Researcher: The target is a thioredoxin-like fold domain-containing protein from a Chlamydiota bacterium.

Target sequence: MNKIEIFSAGCPLCEETIEHIKEKVCESCEVTVQDLYDPLIAKRARKYGVKRAPAVVVNGTLSPCCKSCQDINIAA

Starting antibody Fv: VH: EVKLEESGGGLVQPGGSLKLSCAASGFSVSRSWMSWVRQTPDKRLELVAATAARSGRTYYPDSVKGRFTISRDRAKNTLYLQMSSLKSEDTAMYYCTRLDVYSGGYYAYWGQGTLVTVSA VL: DIVMTQSQKFMSTSVGDRVTVTCKASQNIFDLLAWYQQKPGQSPKGLIYSATNRVSGVPDRFIGSGSGTDFTLTISNVQSGDLAEYFCQQSVSVLITFGAGTKLELK

Modelled complex:
């Protein structure tokens, strides 16, 4: 079972990315959409090295997939 | 070449209904983030309906929610806006647009617009 | 709703001048800001996306800047063809909103 986190700002590309991931994952995969406007989520995103949204983290590791719609100053 | 051509505008009385069409060529409407954006006489721009590329989910601002419905016909490659319970404040030029999702979410393509006038 | 404020409704300038159009968002929109130019009788045309990137074919005298809540469009070496209305737009939300516009007039 894969644990997939999708960090989102709520933008159109974020919405397209969420739907794309949901179409590709197996039924047993756990998908969580993480709201970057939540300060605790933003801190979690920095821990994974998330620099842009949307971003996909698979089992705690930042995935190289997916284009981003924004440069969110989450990590320096 | 991407082209968008709106039609179906006209004069309608308050409380009336109207259905706008946007014929598209050069791309697939059913695989694109499509929107209707209106420009009122005071030149203000307002999104009134959008539909997501992958999910087909629809989005409406509160000003038109429950009164307007965006839809598309894949076979005709056409976007629609069904408007009902029209009010004078719905008077505007209505543009069919395609959002460039991968370039920051800007409206890269606009039709020429179709005029809707709601007047007694 | 995210409110986009363009505090200047009209701006007067001369050919060759530099003019700065401002736009303020009611909340952090990161860099998800676009600028449009609209000439009389025409549809809006994209100028800038993601705050700073020029749309293909836009002259390099159009410069977008800013992030967060405060954004500017600077037009250097203003030409007579720049007589138009300029709108900012956020796309941090699927419910996209626009500023009220700034009309650039030549003296």
């Amino acid at each position: 079972m894969n644990k997939i986190e999708i960090f989102s700002a709520g933008c159109p590309l974020c919405e397209e990315t969420i739907e794309h991931i949901k179409e590709k994952v197996c039924e047993s995969c756990e998908v969580t959409v993480q709201d970057l406007y939540d300060p605790l989520i933003a801190k979690r995103a920095r821990k994974y090295g998330v620099k842009r949204a949307p971003a996909v983290v698979v089992n705690g590791t930042l995935s190289p997939c997916c284009k981003s719609c924004q440069d969110i100053n989450i990590a320096a | 070449e991407v082209k968008l051509e709106e039609s179906g505008g006209g004069l309608v009385q308050p409380g009336g209904s109207l259905k706008l069409s946007c014929a598209a060529s050069g791309f697939s409407v059913s695989r694109s983030w499509m929107s209707w954006v209106r420009q009122t006489p005071d030149k203000r721009l307002e999104l009134v309906a959008a539909t997501a590329a992958r999910s087909g989910r629809t989005y409406y601002p509160d000003s038109v929610k429950g009164r307007f419905t965006i839809s598309r016909d894949r076979a005709k490659n056409t976007l629609y806006l069904q408007m009902s319970s029209l009010k004078s404040e719905d008077t505007a030029m209505y543009y069919c647009t395609r959002l460039d999702v991968y370039s920051g979410g800007y409206y890269a393509y606009w039709g020429q617009g179709t005029l809707v006038t709601v007047s007694a | 709703d995210i409110v986009m404020t363009q505090s200047q409704k009209f701006m007067s300038t001369s050919v060759g001048d530099r003019v700065t159009v401002t736009c303020k968002a009611s909340q952090n929109i990161f860099d998800l800001l676009a600028w449009y130019q609209q000439k009389p009788g025409q549809s809006p045309k994209g100028l800038i996306y993601s705050a700073t990137n020029r749309v293909s074919g836009v002259p390099d005298r159009f410069i977008g800047s800013g992030s967060g809540t405060d954004f500017t469009l600077t037009i250097s070496n203003v030409q007579s063809g720049d007589l138009a209305e300029y709108f900012c737009q956020q796309s941090v939300s699927v419910l996209i909103t626009f500023g009220a516009g700034t009309k650039l007039e030549l003296k």

Modeller: Every structure and outcome here comes from prediction, with nothing measured in an assay.

Researcher: Numbering each chain sequentially, what about heavy A52R with light F30L? Heavy Ala52 grazes target Glu16, and light Phe30 rests against target Tyr37 and Ile72.

Modeller: The modelled interface deteriorates sharply, leaving no reliable pose. Arginine may crowd a small site, or leucine may cover less surface than the ring.

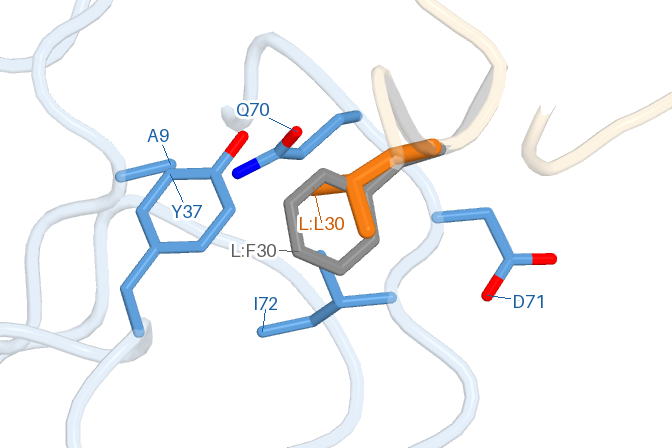
Light F30L overlaid on the parent's pose near target Tyr37 and Ile72, with the old side chain gray, the new one orange and target residues blue. These views use one predicted model apiece and draw its polar contacts as dashes; a bond that most other predictions lack is treated as absent in the text.

Researcher: And light L32Q with light S91M? Both original residues brush target Cys11, the leucine also nearing Gln70 and the serine Pro12.

Modeller: This candidate ranks far lower and has no convincing placement. Without trustworthy contacts, I cannot separate the edits.

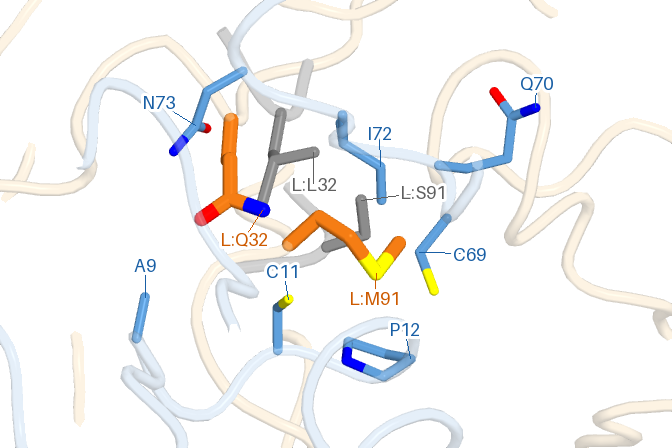
Light L32Q and S91M near target Cys11, Pro12 and Gln70.

Researcher: Heavy W33F comes with heavy A52K. The tryptophan covers target Pro12, Glu15 and Glu16, and the alanine skims Glu16.

Modeller: It also ranks far lower, with an uncertain pose. A smaller ring may lose coverage, and a long side chain at heavy 52 is again suspect, despite the acidic neighbour.

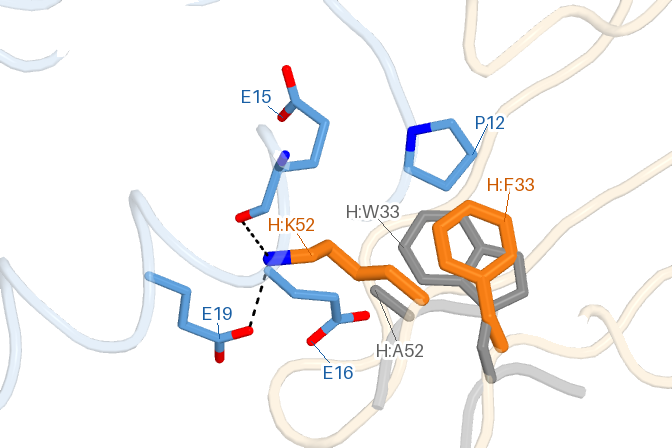
Heavy W33F and A52K near target Pro12, Glu15 and Glu16.

Researcher: What about heavy V101L with light L32K? The valine meets target Pro12 and Leu13, while light Leu32 hardly reaches Cys11 and Gln70.

Modeller: The modelled interface improves, making this the parent. Heavy Leu101 keeps both contacts and adds target Glu16, and light Lys32 hydrogen-bonds to the backbone of target Ala53. Extra reach plausibly helps at either site.

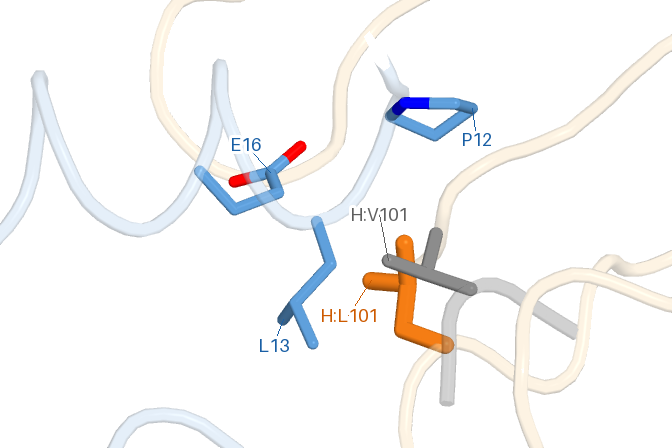
Heavy V101L beside target Pro12, Leu13 and Glu16.

Researcher: Consider heavy R54N with light I96R. Heavy Arg54 lies along target Glu16, Glu19 and His20, hydrogen-bonds to Glu16 through its backbone and to His20, and forms a salt bridge with Glu23. Light Ile96 grazes target Pro12.

Modeller: The ranking falls steeply, and no dependable pose emerges. Asparagine lacks the length and charge that probably suit this acidic helix, though the new light-chain arginine could also interfere.

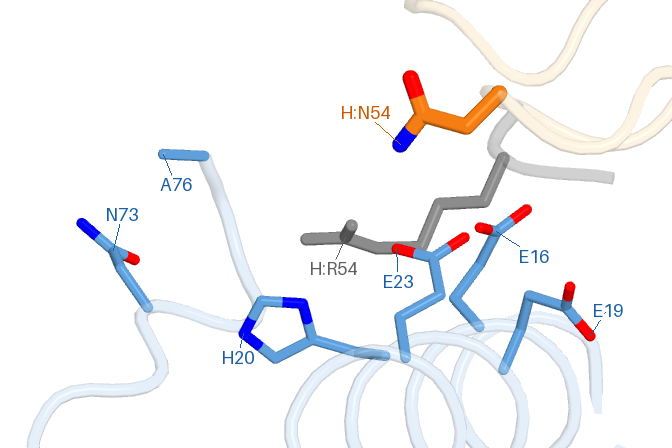
Heavy R54N overlaid on the parent's pose near target Glu16, Glu19, His20 and Glu23.

Researcher: How about heavy A53G and L99I? The alanine's backbone hydrogen-bonds to target Glu16, and the leucine contacts Pro12.

Modeller: The candidate ranks lower. Both contacts survive, but light Lys32 loses its bond to target Ala53, light Gln27 loses one to Tyr37, and light Phe30 shifts toward Ile72 and Ile74. The cost may lie in that rearrangement.

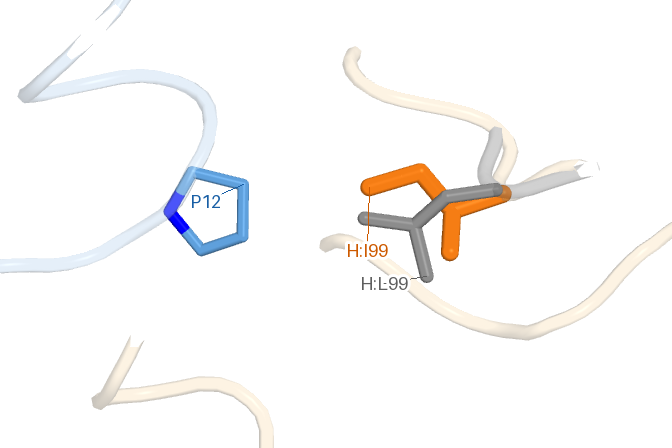
Heavy L99I beside target Pro12, with the parent overlaid on the new pose.

Researcher: Take light I29V with light F30M. The isoleucine only brushes target Tyr37, while the phenylalanine sits against Ala9 and Tyr37.

Modeller: This ranks higher and becomes the parent. Light Val29 still brushes target Tyr37, light Met30 keeps only Ala9, and light Gln27 loses its hydrogen bond to Tyr37. The contacts do not explain the gain.

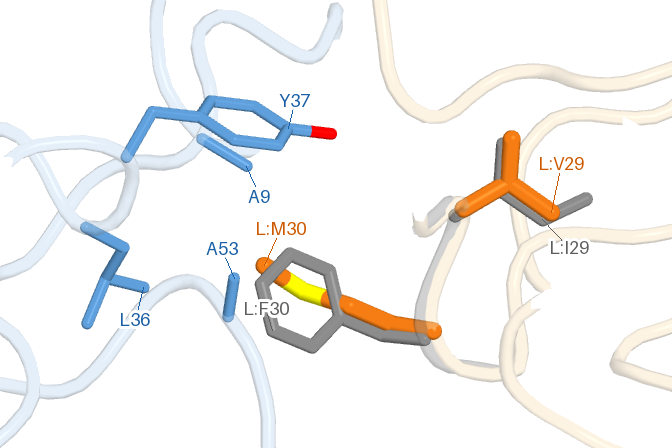
Light F30M and I29V near target Ala9 and Tyr37.

Researcher: What if heavy R54H joins heavy L99I? The arginine spans the target helix from Glu16 to Glu23, and the leucine meets Pro12.

Modeller: The modelled interface deteriorates. Heavy Ile99 retains target Pro12, but heavy His54 merely grazes Glu16. Losing the arginine's hydrogen bonds and salt bridge is the likelier cause.

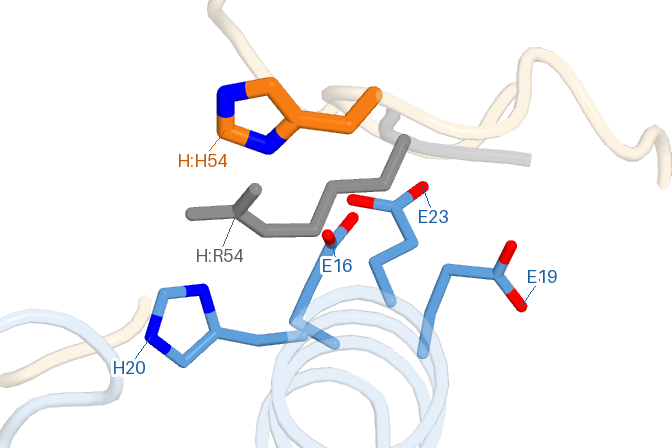
Heavy R54H near target Glu16, Glu19, His20 and Glu23.

Researcher: And light Q27I with light S50Y? The glutamine now scarcely touches target Tyr37, and the serine scarcely touches Arg52.

Modeller: Here the modelled interface improves, giving a new parent. Light Ile27 settles against target Tyr37, light Tyr50 against Arg52, and light Lys32 against Cys11 and Ala53. Larger nonpolar surfaces seem to turn glancing contacts into packing.

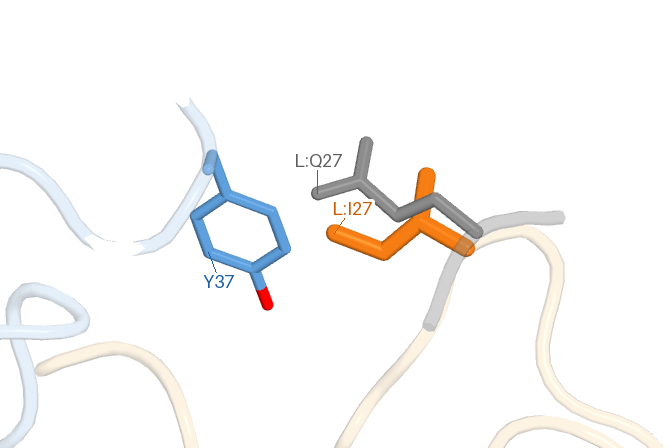
Light Q27I beside target Tyr37.

Researcher: Light Y50D is paired with light V92M. The tyrosine leans on target Arg52, and the valine shares a backbone hydrogen bond with Cys11.

Modeller: It ranks far lower. Light Asp50 forms a salt bridge with target Arg52 and light Met92 reaches Ala9 and Tyr37, but the backbone bond disappears. Light Met30 loses its packing, and light Lys32 leaves Cys11 and sits near the like-charged Arg52. One salt bridge apparently cannot repay that disruption.

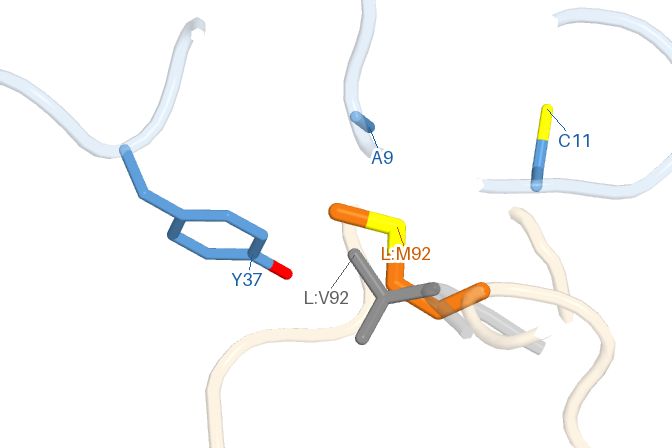
Light V92M near target Ala9, Cys11 and Tyr37.

Researcher: What about heavy A52Y with light S91M? The alanine skims target Glu16, and the serine skims Cys11 and Pro12.

Modeller: A large deterioration follows, with no credible pose. Arginine, lysine and tyrosine at heavy 52 all accompany this result, suggesting little room there, though each comes with another edit.

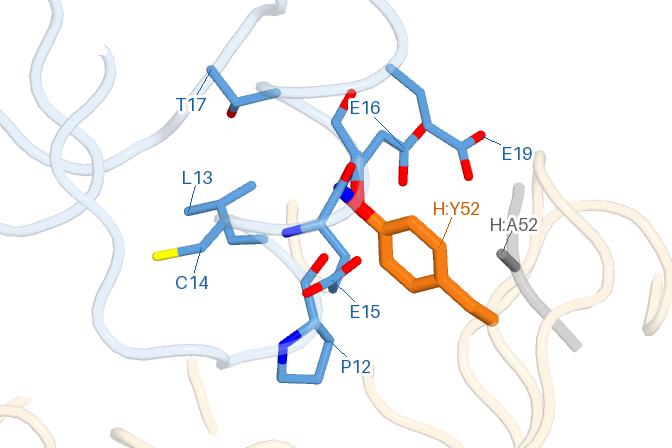
Heavy A52Y near target Glu15, Glu16 and Glu19.

Researcher: Suppose heavy A53W accompanies light S91F. The alanine makes its backbone bond to target Glu16, and the serine lightly touches Cys11 and Pro12.

Modeller: The candidate ranks lower. Heavy Trp53 keeps that bond and adds packing and another hydrogen bond to target Glu16, while heavy Tyr106 gains Leu13. Light Phe91 remains marginal. These added contacts leave the decline unexplained.

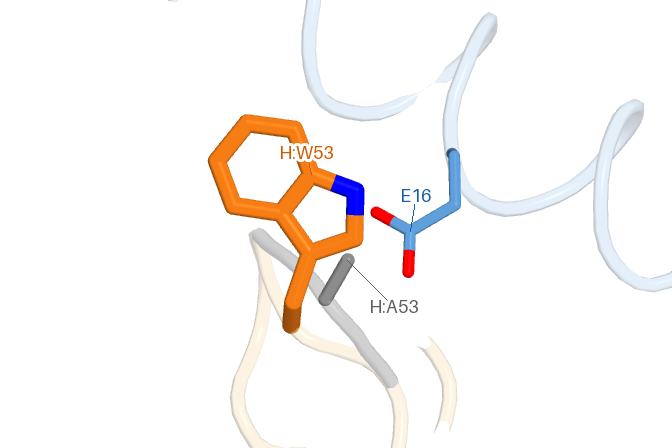
Heavy A53W beside target Glu16.

Researcher: How do light I27G and S93D fare? The isoleucine rests on target Tyr37, and the serine brushes Gly10, Cys11 and Pro12.

Modeller: The modelled interface deteriorates. Light Gly27 has no steady contact, and light Asp93 adds none. Giving up the packing on target Tyr37 probably matters.

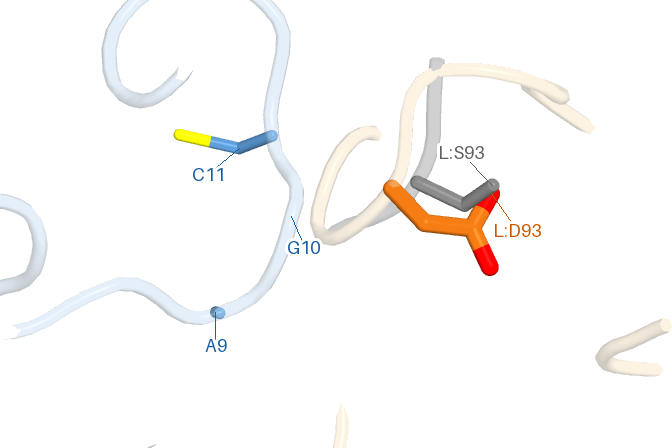
Light S93D near target Gly10 and Cys11.

Researcher: Heavy L101V and light Y50S restore starting residues. The leucine touches target Pro12, Leu13 and Glu16, and the tyrosine touches Arg52.

Modeller: Together they rank lower. Heavy Val101 keeps all three contacts, but light Ser50 loses target Arg52. Light Lys32 loses its packing, and light Met30 trades target Tyr37 for Leu36. I infer that the tyrosine supports its neighbours.

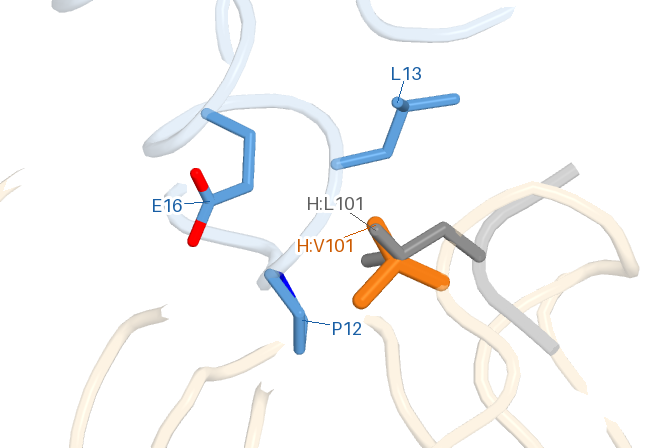
Heavy L101V beside target Pro12, Leu13 and Glu16.

Researcher: And heavy W33Y with light D31E? The tryptophan covers target Pro12, Glu15 and Glu16, and the aspartate forms a salt bridge with Arg52.

Modeller: The ranking drops. Light Glu31 keeps the bridge and adds packing, but heavy Tyr33 misses target Glu15. Heavy Arg54 and Ser55 also lose packing on target Glu16 and Glu19, respectively. Tryptophan's broader ring may seat this helix better.

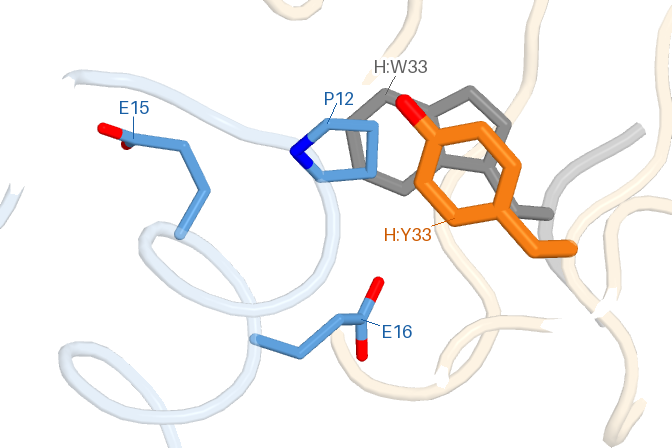
Heavy W33Y beside target Pro12, Glu15 and Glu16.

Researcher: Consider heavy L101S with heavy Y102N. Both original residues contact target Leu13, and the leucine also meets Pro12 and Glu16.

Modeller: This ranks lower. Heavy Ser101 keeps target Leu13 and hydrogen-bonds to Glu16 but loses Pro12, while heavy Asn102 hardly reaches Leu13. Heavy Ser55 gains a bond to target Glu19, yet heavy Ala53 and Arg54 lose their backbone bonds to Glu16. Small polar residues seem poorly matched to the hydrophobic patch.

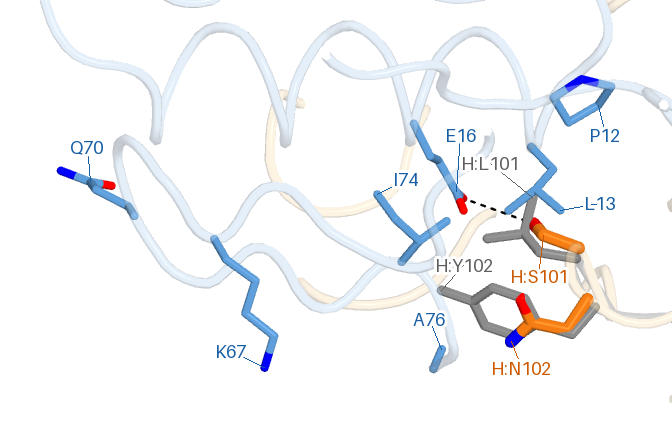
Heavy L101S and Y102N near target Pro12, Leu13 and Glu16.

Researcher: What about reverting with light K32L and Y50S? The lysine lies against target Cys11 and Ala53, bonding to the latter's backbone, and the tyrosine meets Arg52.

Modeller: The modelled interface deteriorates. Light Leu32 only grazes target Cys11, light Ser50 loses Arg52, and light Met30 loses Tyr37. Leucine cannot donate the lysine's hydrogen bond, though the missing ring may matter as much.

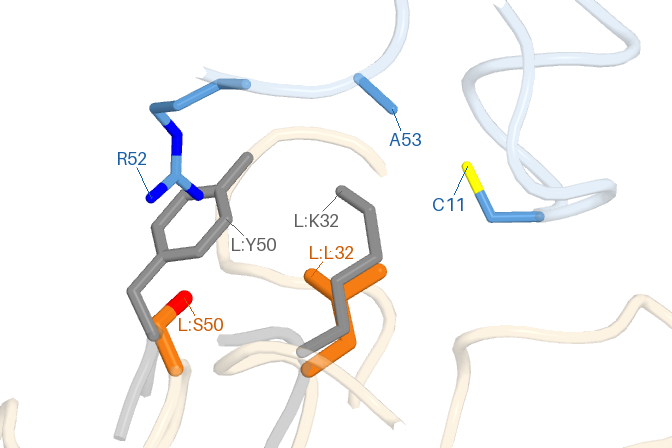
Light K32L and Y50S near target Cys11, Arg52 and Ala53.

Researcher: And heavy Y102W with light S93P? The tyrosine contacts target Leu13, and the serine skims Gly10, Cys11 and Pro12.

Modeller: It ranks lower. Both positions keep their contacts, and light Val92 gains target Ala9 and Tyr37, so no clear cause appears. Proline might strain the loop.

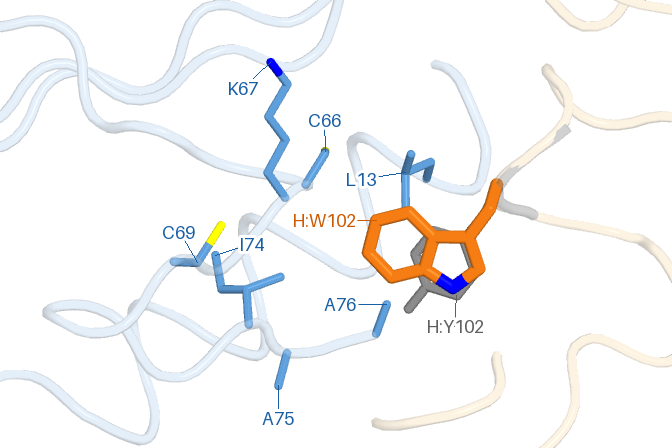
Heavy Y102W beside target Leu13.

Researcher: Which design comes out best, and what does this target want?

Modeller: The best carries heavy V101L and light Q27I, I29V, F30M, L32K and S50Y. It ranks far higher than the start, with a confidently predicted interface.

Final sequence: VH: EVKLEESGGGLVQPGGSLKLSCAASGFSVSRSWMSWVRQTPDKRLELVAATAARSGRTYYPDSVKGRFTISRDRAKNTLYLQMSSLKSEDTAMYYCTRLDLYSGGYYAYWGQGTLVTVSA VL: DIVMTQSQKFMSTSVGDRVTVTCKASINVMDKLAWYQQKPGQSPKGLIYYATNRVSGVPDRFIGSGSGTDFTLTISNVQSGDLAEYFCQQSVSVLITFGAGTKLELK

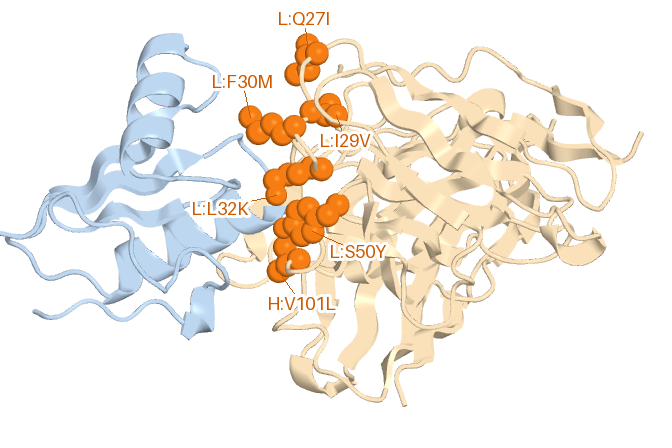
The final complex, with the target pale blue, the binder pale orange and side chains that differ from the start as orange spheres.

Modeller: The predictions favor hydrophobic cover over target Pro12 and Leu13, supplied by heavy Trp33, Leu99, Leu101 and Tyr102 and light Val94. The acidic helix suits long, positive side chains, with heavy Arg54 reaching target Glu23 and heavy Arg57 pairing with Glu15.

On the light chain, they favor nonpolar Ile27 and Met30 around target Tyr37, acidic Asp31 and aromatic Tyr50 at target Arg52, and Lys32 donating a hydrogen bond to the backbone of target Ala53. Light Val92 and Val94 make backbone bonds to target Cys11 and Gly10.

With edits always paired, individual credit stays uncertain. Still, the predictions argue against enlarging heavy Ala52 or light Ser91, shrinking heavy Trp33 or Arg54, putting small polar residues over target Leu13, or gaining a salt bridge at the expense of packing and backbone bonds.